A site that mixes exposed hydrophobic side chains with charged and polar loops poses an awkward chemical problem: a binder has to match an uneven surface and make up for the water it strips away. Here that site belonged to a Candida protein, the ribonucleases P/MRP subunit Pop8-like domain-containing protein.

Target sequence: MSLRDQNRTEKLPKDNGDKDWLYLNLEIFPDPIINQDKAKLTKYEQIDIDLITWRTLIMISLNKMYGLIGESSPFEIPAELSSKSIILKIQTEDKEKFNNSLLSYTFNLNKYTELDLNCYIKIKKSAHYVALVM

Starting minibinder, 64 residues: NEELELMKLMLKKLLEYIEIYREELKKAMASGGSEKAKKEIKRLSKLIEFLIKEAPETAAEIAQ

In silico complex, binder last:
């Protein structure tokens, strides 16, 4: 079995795991301690996490877990679902890499806003079809 | 078969989401010109555009 045969475009059935892309529904959550601080909670609810910040958070999480090789993993952010959530599009083969990186990453929001608040990212849903992650 | 029915359901859900977000976009456009409303319009417009792009791809898979 040559590598040439493996690299040819194949028209194999899609139900055998040949789906190339995976969508993730990502949402930022604050440290639950914020529920004891109404003023801080109100400020948090008004913050919009922009796409530059989202890209930065994802790249840092990959770098922390897997170094520069991880940081080079391709991803797209085709849509923002809310002020605190996005759809992330990744290669299916990178599923474990993104899961491990994102689940292990905590950060303080003061690096990107005026709010001193520890936050983390949840992968709320993952699927090969965007309708299933919304 | 079950796979085909799932894909038809997903297409239906995409079309429903597009309609929901079009209604939200109309509300944001009607709410005046605040900076918050402008950001919401931009976000919703891009989200709708993305979902509209996804629907033909799902329909093409069903046709196979």
């Amino acid at each position: 079995m040559s590598l040439r045969d493996q690299n040819r475009t194949e028209k194999l059935p899609k139900d055998n795991g040949d789906k190339d892309w995976l969508y993730l529904n990502l949402e930022i959550f604050p440290d639950p301690i914020i529920n004891q601080d109404k003023a801080k909670l109100t400020k948090y609810e008004q913050i919009d996490i922009d796409l530059i910040t989202w890209r930065t958070l994802i790249m840092i999480s990959l770098n922390k877990m897997y170094g520069l090789i991880g940081e080079s993993s391709p991803f797209e952010i085709p849509a923002e679902l809310s002020s605190k959530s996005i759809i992330l599009k990744i290669q299916t083969e990178d599923k474990e890499k993104f899961n491990n990186s994102l689940l292990s990453y905590t950060f303080n929001l003061n690096k990107y806003t005026e709010l001193d608040l520890n936050c983390y990212i949840k992968i709320k849903k993952s699927a090969h079809y965007v309708a299933l992650v919304m | 078969n079950e796979e085909l029915e799932l894909m038809k359901l997903m297409l239906k859900k995409l079309l429903e989401y597009i309609e929901i977000y079009r209604e939200e976009l109309k509300k944001a456009m009607a709410s005046g010109g605040s900076e918050k409303a402008k950001k919401e319009i931009k976000r919703l417009s891009k989200l709708i555009e993305f979902l509209i792009k996804e629907a033909p791809e799902t329909a093409a898979e069903i046709a196979q």

All structures and binding outcomes here were computed, and none was measured.

At the start, the binder's first helix lay against target Y129, A131, L132 and M134. Its second helix covered the target loop from P78 to S82 and also reached target Y23, I87, V130 and M134. Each replacement was made in the working design, meaning the best one so far, and compared with it.

## Design 1: M10N

Binder M10, in the first helix, rested against target Y129, A131 and L132. With M10N, the binder was predicted to bind the target far more avidly, and this became the working design.

The asparagine kept the contact with Y129 and hydrogen-bonded to the A131 backbone. Binder E3 and L6 also settled against target Y129, E3 with a hydrogen bond, while binder E54 left target V130. The short amide probably satisfied a backbone group that methionine could only cover, and may have helped seat the start of the helix.

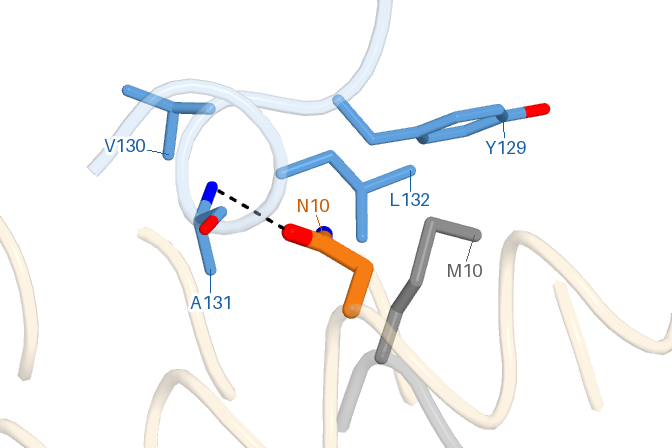
M10N beside target Y129, V130, A131 and L132, with the old side chain in gray, the new one in orange and target residues in blue. Dashes in these pictures mark polar contacts in a single prediction; the discussion ignores those that don't recur across predictions.

## Design 2: L14Y

One turn along, binder L14 touched target A131. As a variant of the working design, L14Y was a much weaker predicted binder.

No reliable pose emerged, so there were no new contacts to interpret. The tyrosine ring may simply have been too large for this spot.

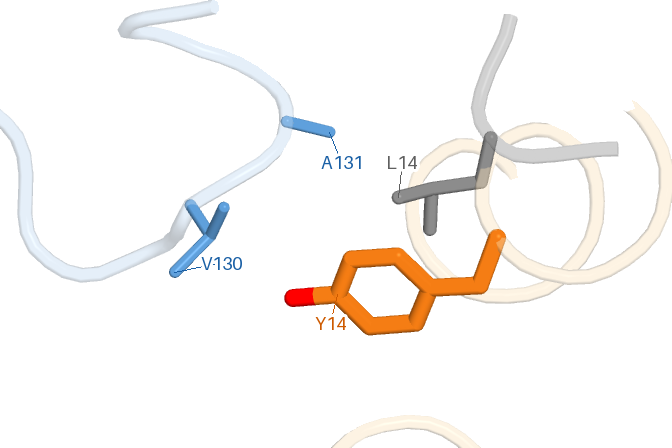
L14Y with target V130 and A131.

## Design 3: R43G

Binder R43, in the second helix, hydrogen-bonded to the backbone of target E80 and L81 and lay against E80 and S82. For the R43G variant, the computed affinity declined.

Glycine made no lasting contact, and binder Y17 lost target A131. A new salt bridge from binder E3 to target K19 apparently could not make up for the arginine's hold on the loop. Glycine may also have loosened the helix.

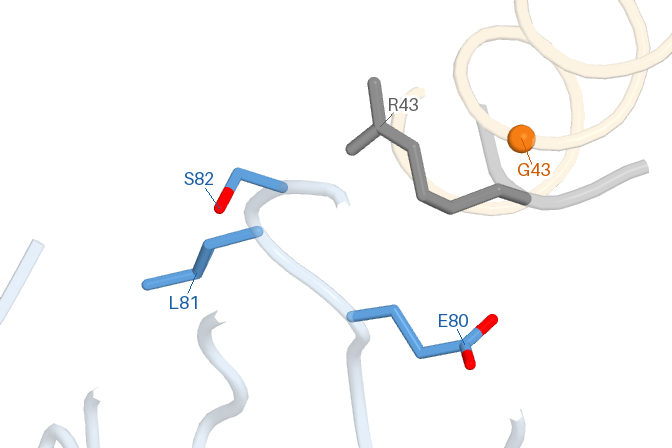
R43G beside target E80, L81 and S82.

## Design 4: N10V

Binder N10 touched target Y129 and hydrogen-bonded to the A131 backbone. With N10V, the binder was expected to bind less avidly.

Valine contacted target Y129 and L132, but its side chain cannot form hydrogen bonds. Binder E3 lost target Y129 and binder Y17 lost target A131, although binder E54 gained target Y23 and V130. Since valine is close to asparagine in size, smallness alone seemed insufficient here.

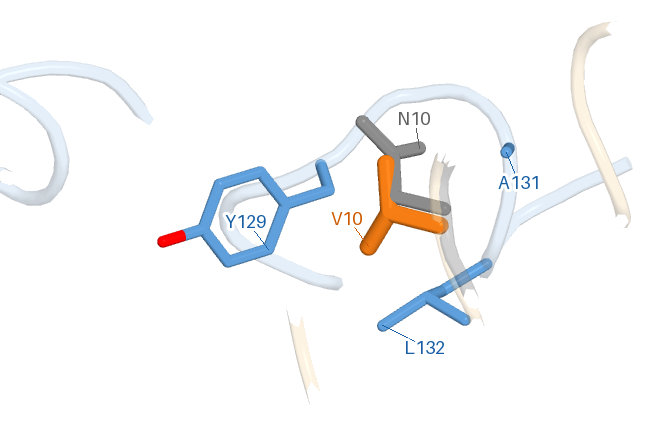
N10V with target Y129, A131 and L132, the old binder laid onto the new pose.

## Design 5: K13F

Binder K13, in the first helix, leaned on target A131 and L132. K13F was modelled as a roughly equally effective binder and was not kept.

Phenylalanine touched the same residues. The hydrocarbon stem of lysine probably already supplied what packing this position could offer.

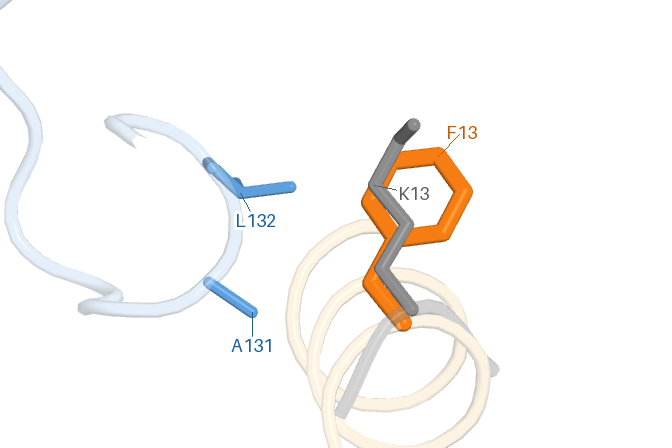
K13F next to target A131 and L132.

## Design 6: L6G

Near the start of the first helix, binder L6 sat against target Y129. For the L6G variant, the predicted affinity fell sharply.

Glycine only grazed target Y129 and L132, and binder E3 lost both its hydrogen bond and its packing with Y129. Removing the leucine likely uncovered part of the tyrosine ring and made this end of the helix less stable.

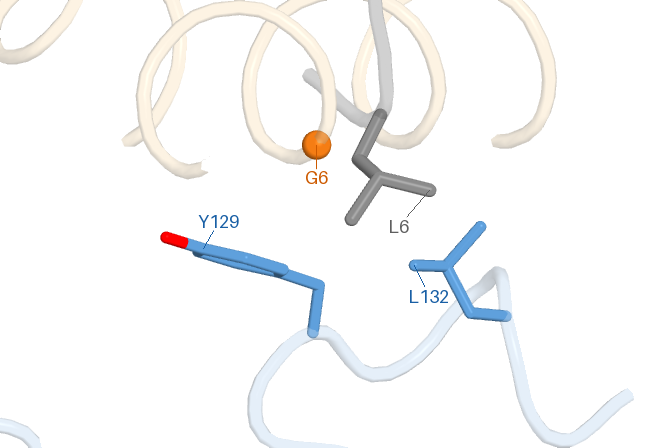
L6G with target Y129 and L132.

## Design 7: L9K

Binder L9, in the first helix, contacted target L132. With L9K, the binder was predicted to bind much as before, so leucine stayed.

Lysine still reached L132, presumably through its methylene groups. A salt bridge appeared between binder E3 and target K19, without evident benefit.

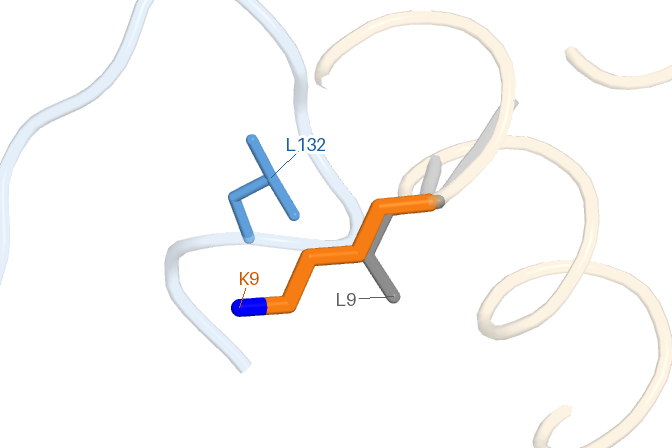
L9K beside target L132.

## Design 8: F50V

Binder F50, in the second helix, lay against target P78 and V130. Relative to the working design, F50V was computed to be a far weaker binder.

Valine scarcely reached P78, and the binder shifted on the target. The large ring had probably braced the pose by spanning the target's loop and helix, a distance too great for valine.

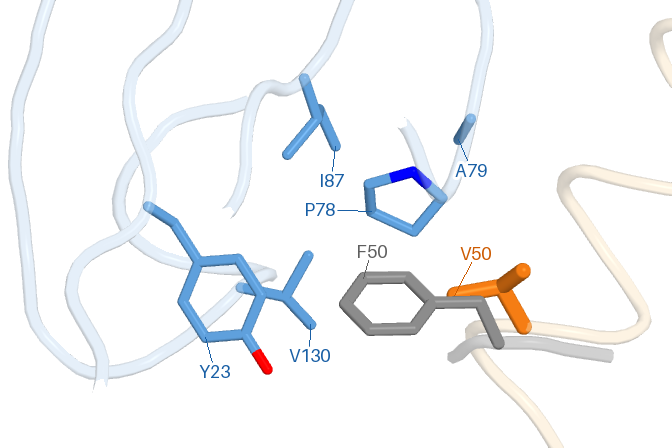
F50V among target Y23, P78, A79, I87 and V130.

## Design 9: L9E

Binder L9, still resting on target L132, was next given a negative charge. For the L9E variant, the modelled affinity held about steady, and the replacement was not kept.

Glutamate also maintained the L132 contact. Tolerance of either charge suggested an edge position, where the stem touches the target and the tip stays in water.

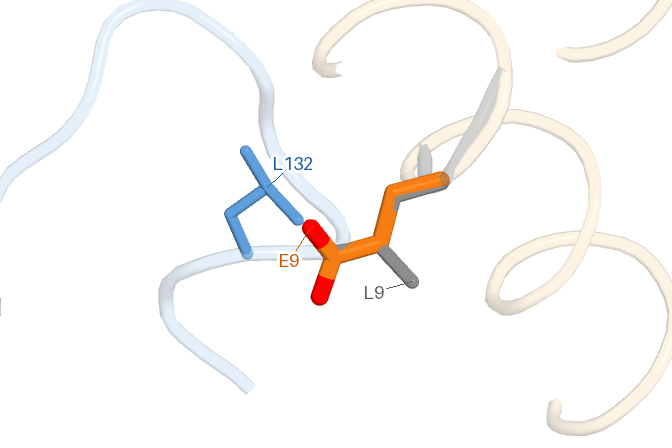
L9E beside target L132.

## Design 10: N10L

Leucine replaced binder N10, the partner of target Y129 and the A131 backbone. With N10L, the binder was expected to bind far less avidly.

Leucine touched target Y129 and L132 without the backbone bond, and binder E3 and L6 both came off Y129. Binder F50 gained target Y23 and I87, and binder E54 hydrogen-bonded to Y23. This resembled the starting arrangement with methionine, suggesting that a bulky nonpolar group here kept the start of the helix from seating.

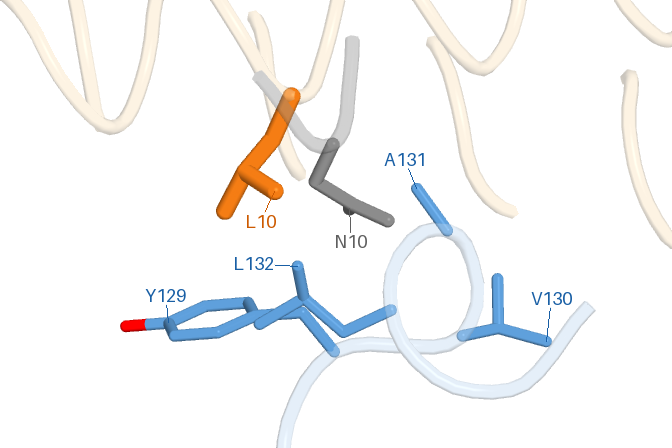
N10L with target Y129, V130, A131 and L132.

## Design 11: K46N

Binder K46, in the second helix, had no consistent contact with the target. K46N was a stronger predicted binder and joined M10N in the working design.

The asparagine hydrogen-bonded to the backbone of target P78. Being shorter and less flexible than lysine, it likely held its polar group at a suitable distance, adding an attachment to the loop already held by binder R43.

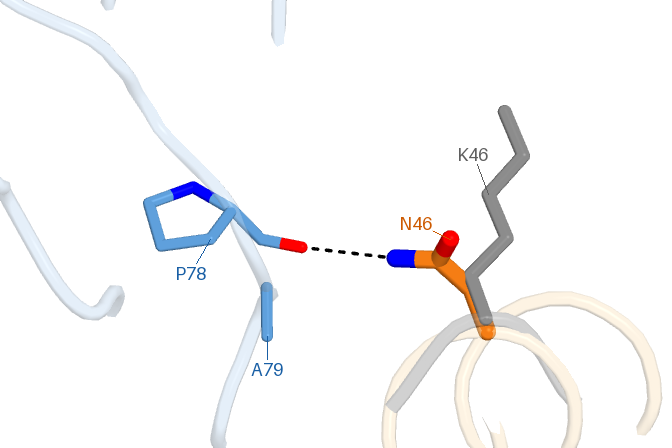
K46N beside target P78 and A79.

## Design 12: R22K

Binder R22, late in the first helix, made no lasting target contact. For the R22K variant, the computed affinity was essentially unchanged, and arginine stayed.

Lysine did not engage the target either, as might be expected for a swap that preserved charge away from the interface.

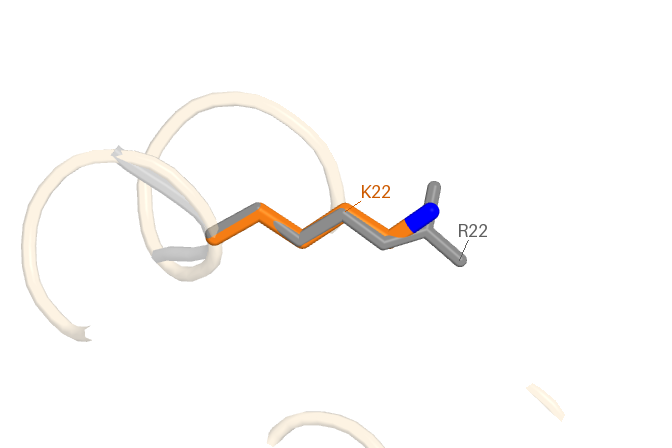
R22K, with no target residue near enough to be drawn.

## Design 13: M7F

Binder M7 was among the first-helix residues surrounding target Y129. With M7F, the binder was predicted to bind less avidly.

Phenylalanine contacted target P13 instead, while binder E54 gained a hydrogen bond to target Y23 and a contact with V130. The rigid ring probably fitted poorly beside Y129, and the new contacts seemed not to repay that loss.

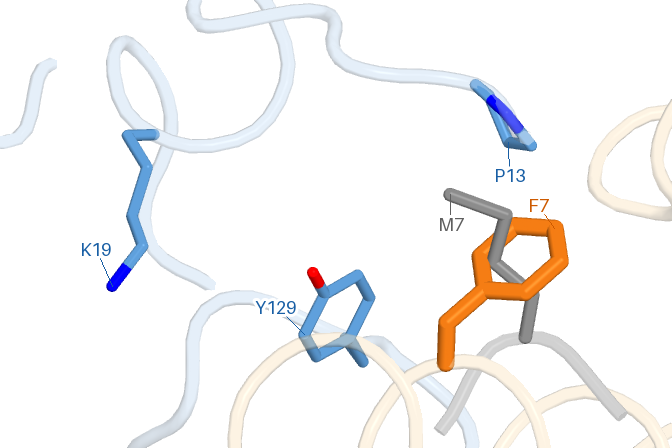
M7F with target P13, K19 and Y129.

## Design 14: M7L

Binder M7, against target Y129, was then changed to leucine. M7L was modelled as about as effective a binder as the working design, which kept its methionine.

Leucine preserved the Y129 contact. Taken with the phenylalanine result, this suggested that an aliphatic side chain able to stay on the tyrosine was enough.

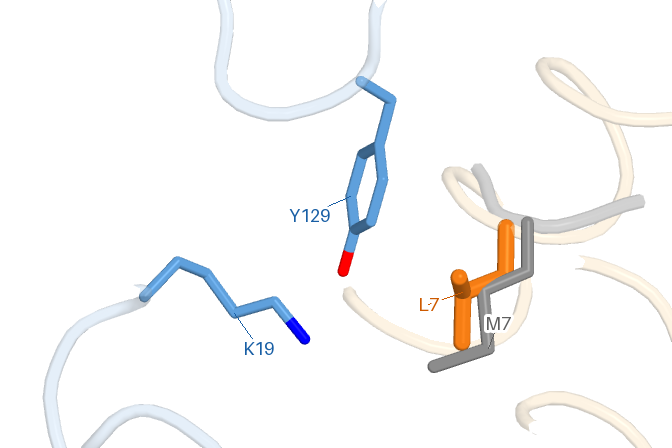
M7L near target K19 and Y129.

## Design 15: K42R

Binder K42, in the second helix, had no regular partner on the target. For the K42R variant, the predicted affinity held steady, and lysine stayed.

Arginine found no partner either. Unlike neighboring binder R43, this position probably faced away from the loop.

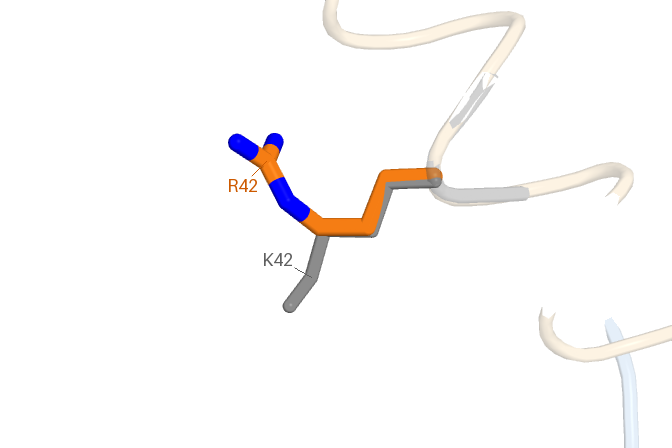
K42R, with no target residue close enough to show.

## Design 16: L47I

Binder L47, in the second helix, nestled against target A79 and L81. With L47I, the binder was expected to bind less avidly.

Isoleucine only brushed target A79, E80 and L81. Binder N46 lost its bond to the target P78 backbone, and binder R43 lost target S82. Since the side chains are isomers, shape was the likely cause: branching nearer the backbone seemed to disturb the fit along the loop.

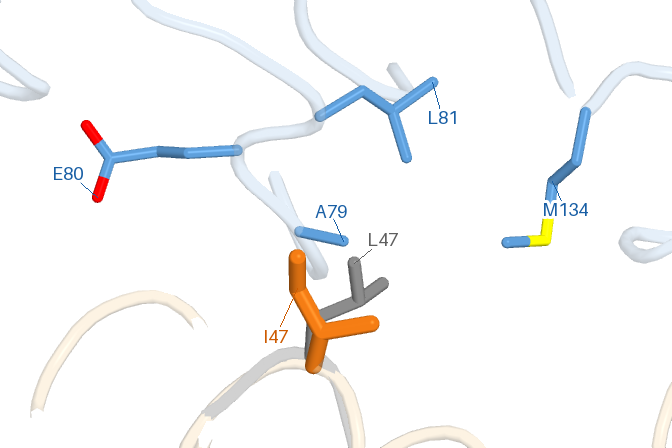
L47I among target A79, E80, L81 and M134.

## Design 17: L14I

The same isomer swap was made at binder L14, which touched target A131. L14I was computed to be a similarly effective binder and was not carried forward.

Isoleucine made only light contact with target V130 and A131, while binder R43 gained packing against target L81. This position apparently accepted different branching more readily than the bulk of tyrosine.

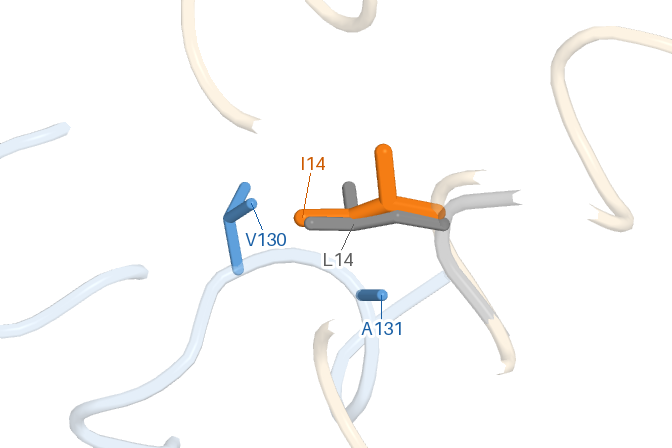
L14I with target V130 and A131.

## Design 18: E61K

Near the end of the second helix, binder E61 just skimmed target K19 and Y129. For the E61K variant, the modelled affinity stayed about level, and glutamate remained.

Lysine lay against target N16 and D18, hydrogen-bonding to the N16 backbone and forming a salt bridge with D18. These contacts did not explain the unchanged result, though exposed polar pairs may only repay the cost of shedding water and ordering flexible groups.

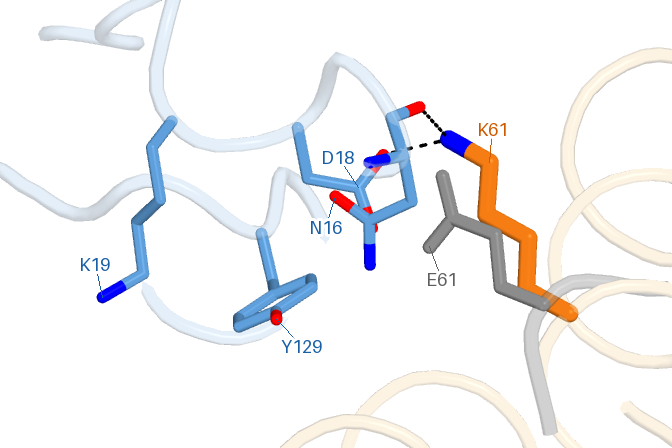
E61K with target N16, D18, K19 and Y129.

## Design 19: N10F

An aromatic ring replaced binder N10, which touched target Y129 and bonded to the A131 backbone. With N10F, the binder was predicted to bind far less avidly.

Phenylalanine contacted target Y129 and L132, but the backbone bond vanished and binder E3 and L6 left Y129. Binder F50 gained target Y23, and binder E54 gained target Y23 and V130. As with leucine, extra bulk probably compounded the missing hydrogen bond, which would explain why the smaller valine had cost less.

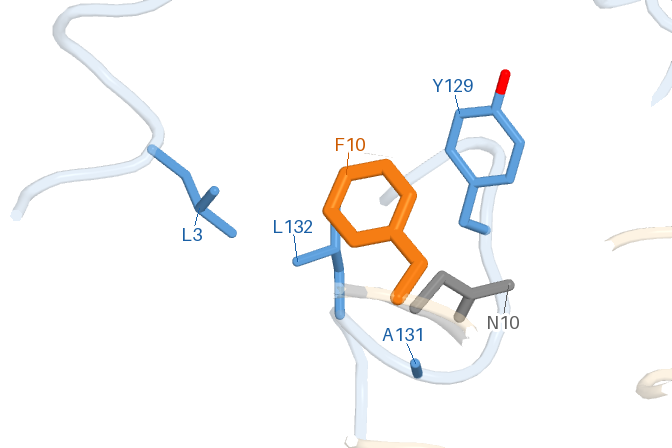
N10F with target L3, Y129, A131 and L132, the old binder laid onto the new pose.

## What the predictions favored

The best design carried M10N and K46N. It was predicted to bind far more strongly than the start, with a confidently modelled interface.

Final sequence: NEELELMKLNLKKLLEYIEIYREELKKAMASGGSEKAKKEIKRLSNLIEFLIKEAPETAAEIAQ

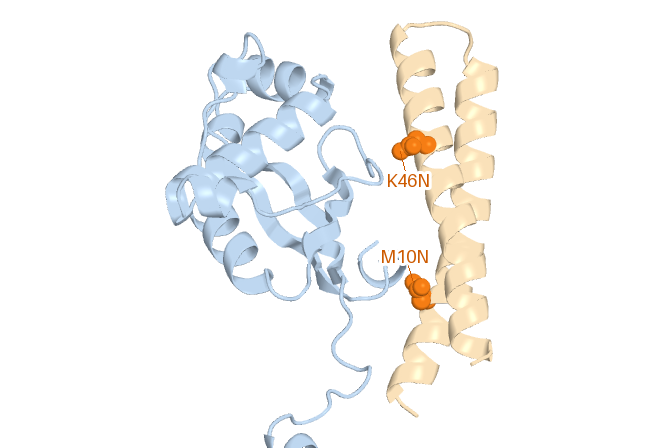
The final complex, with the target in pale blue, the binder in pale orange and the side chains changed by M10N and K46N as orange spheres.

The predictions favored polar side chains that reached the target's backbone: binder N10 to target A131, binder N46 to target P78, and binder R43 to target E80 and L81.

Around these, they favored well-fitted hydrophobic packing. That meant leucine at binder position 6 and methionine or leucine at 7 against target Y129, leucine at 47 against target A79 and L81, and phenylalanine at 50 across target P78, A79 and V130. Binder position 14 accepted leucine or isoleucine. Binder E3 hydrogen-bonded to target Y129, and binder Y17, Y21 and L51 surrounded target M134, but these were never replaced, so their importance went untested.

The changes to avoid in the binder were nonpolar residues at 10, especially large ones, the aromatic rings tried at 7 and 14, glycine at 6 or 43, isoleucine at 47 and valine at 50. The replacements tried at 9, 13, 22, 42 and 61 made little predicted difference, even when they added contacts.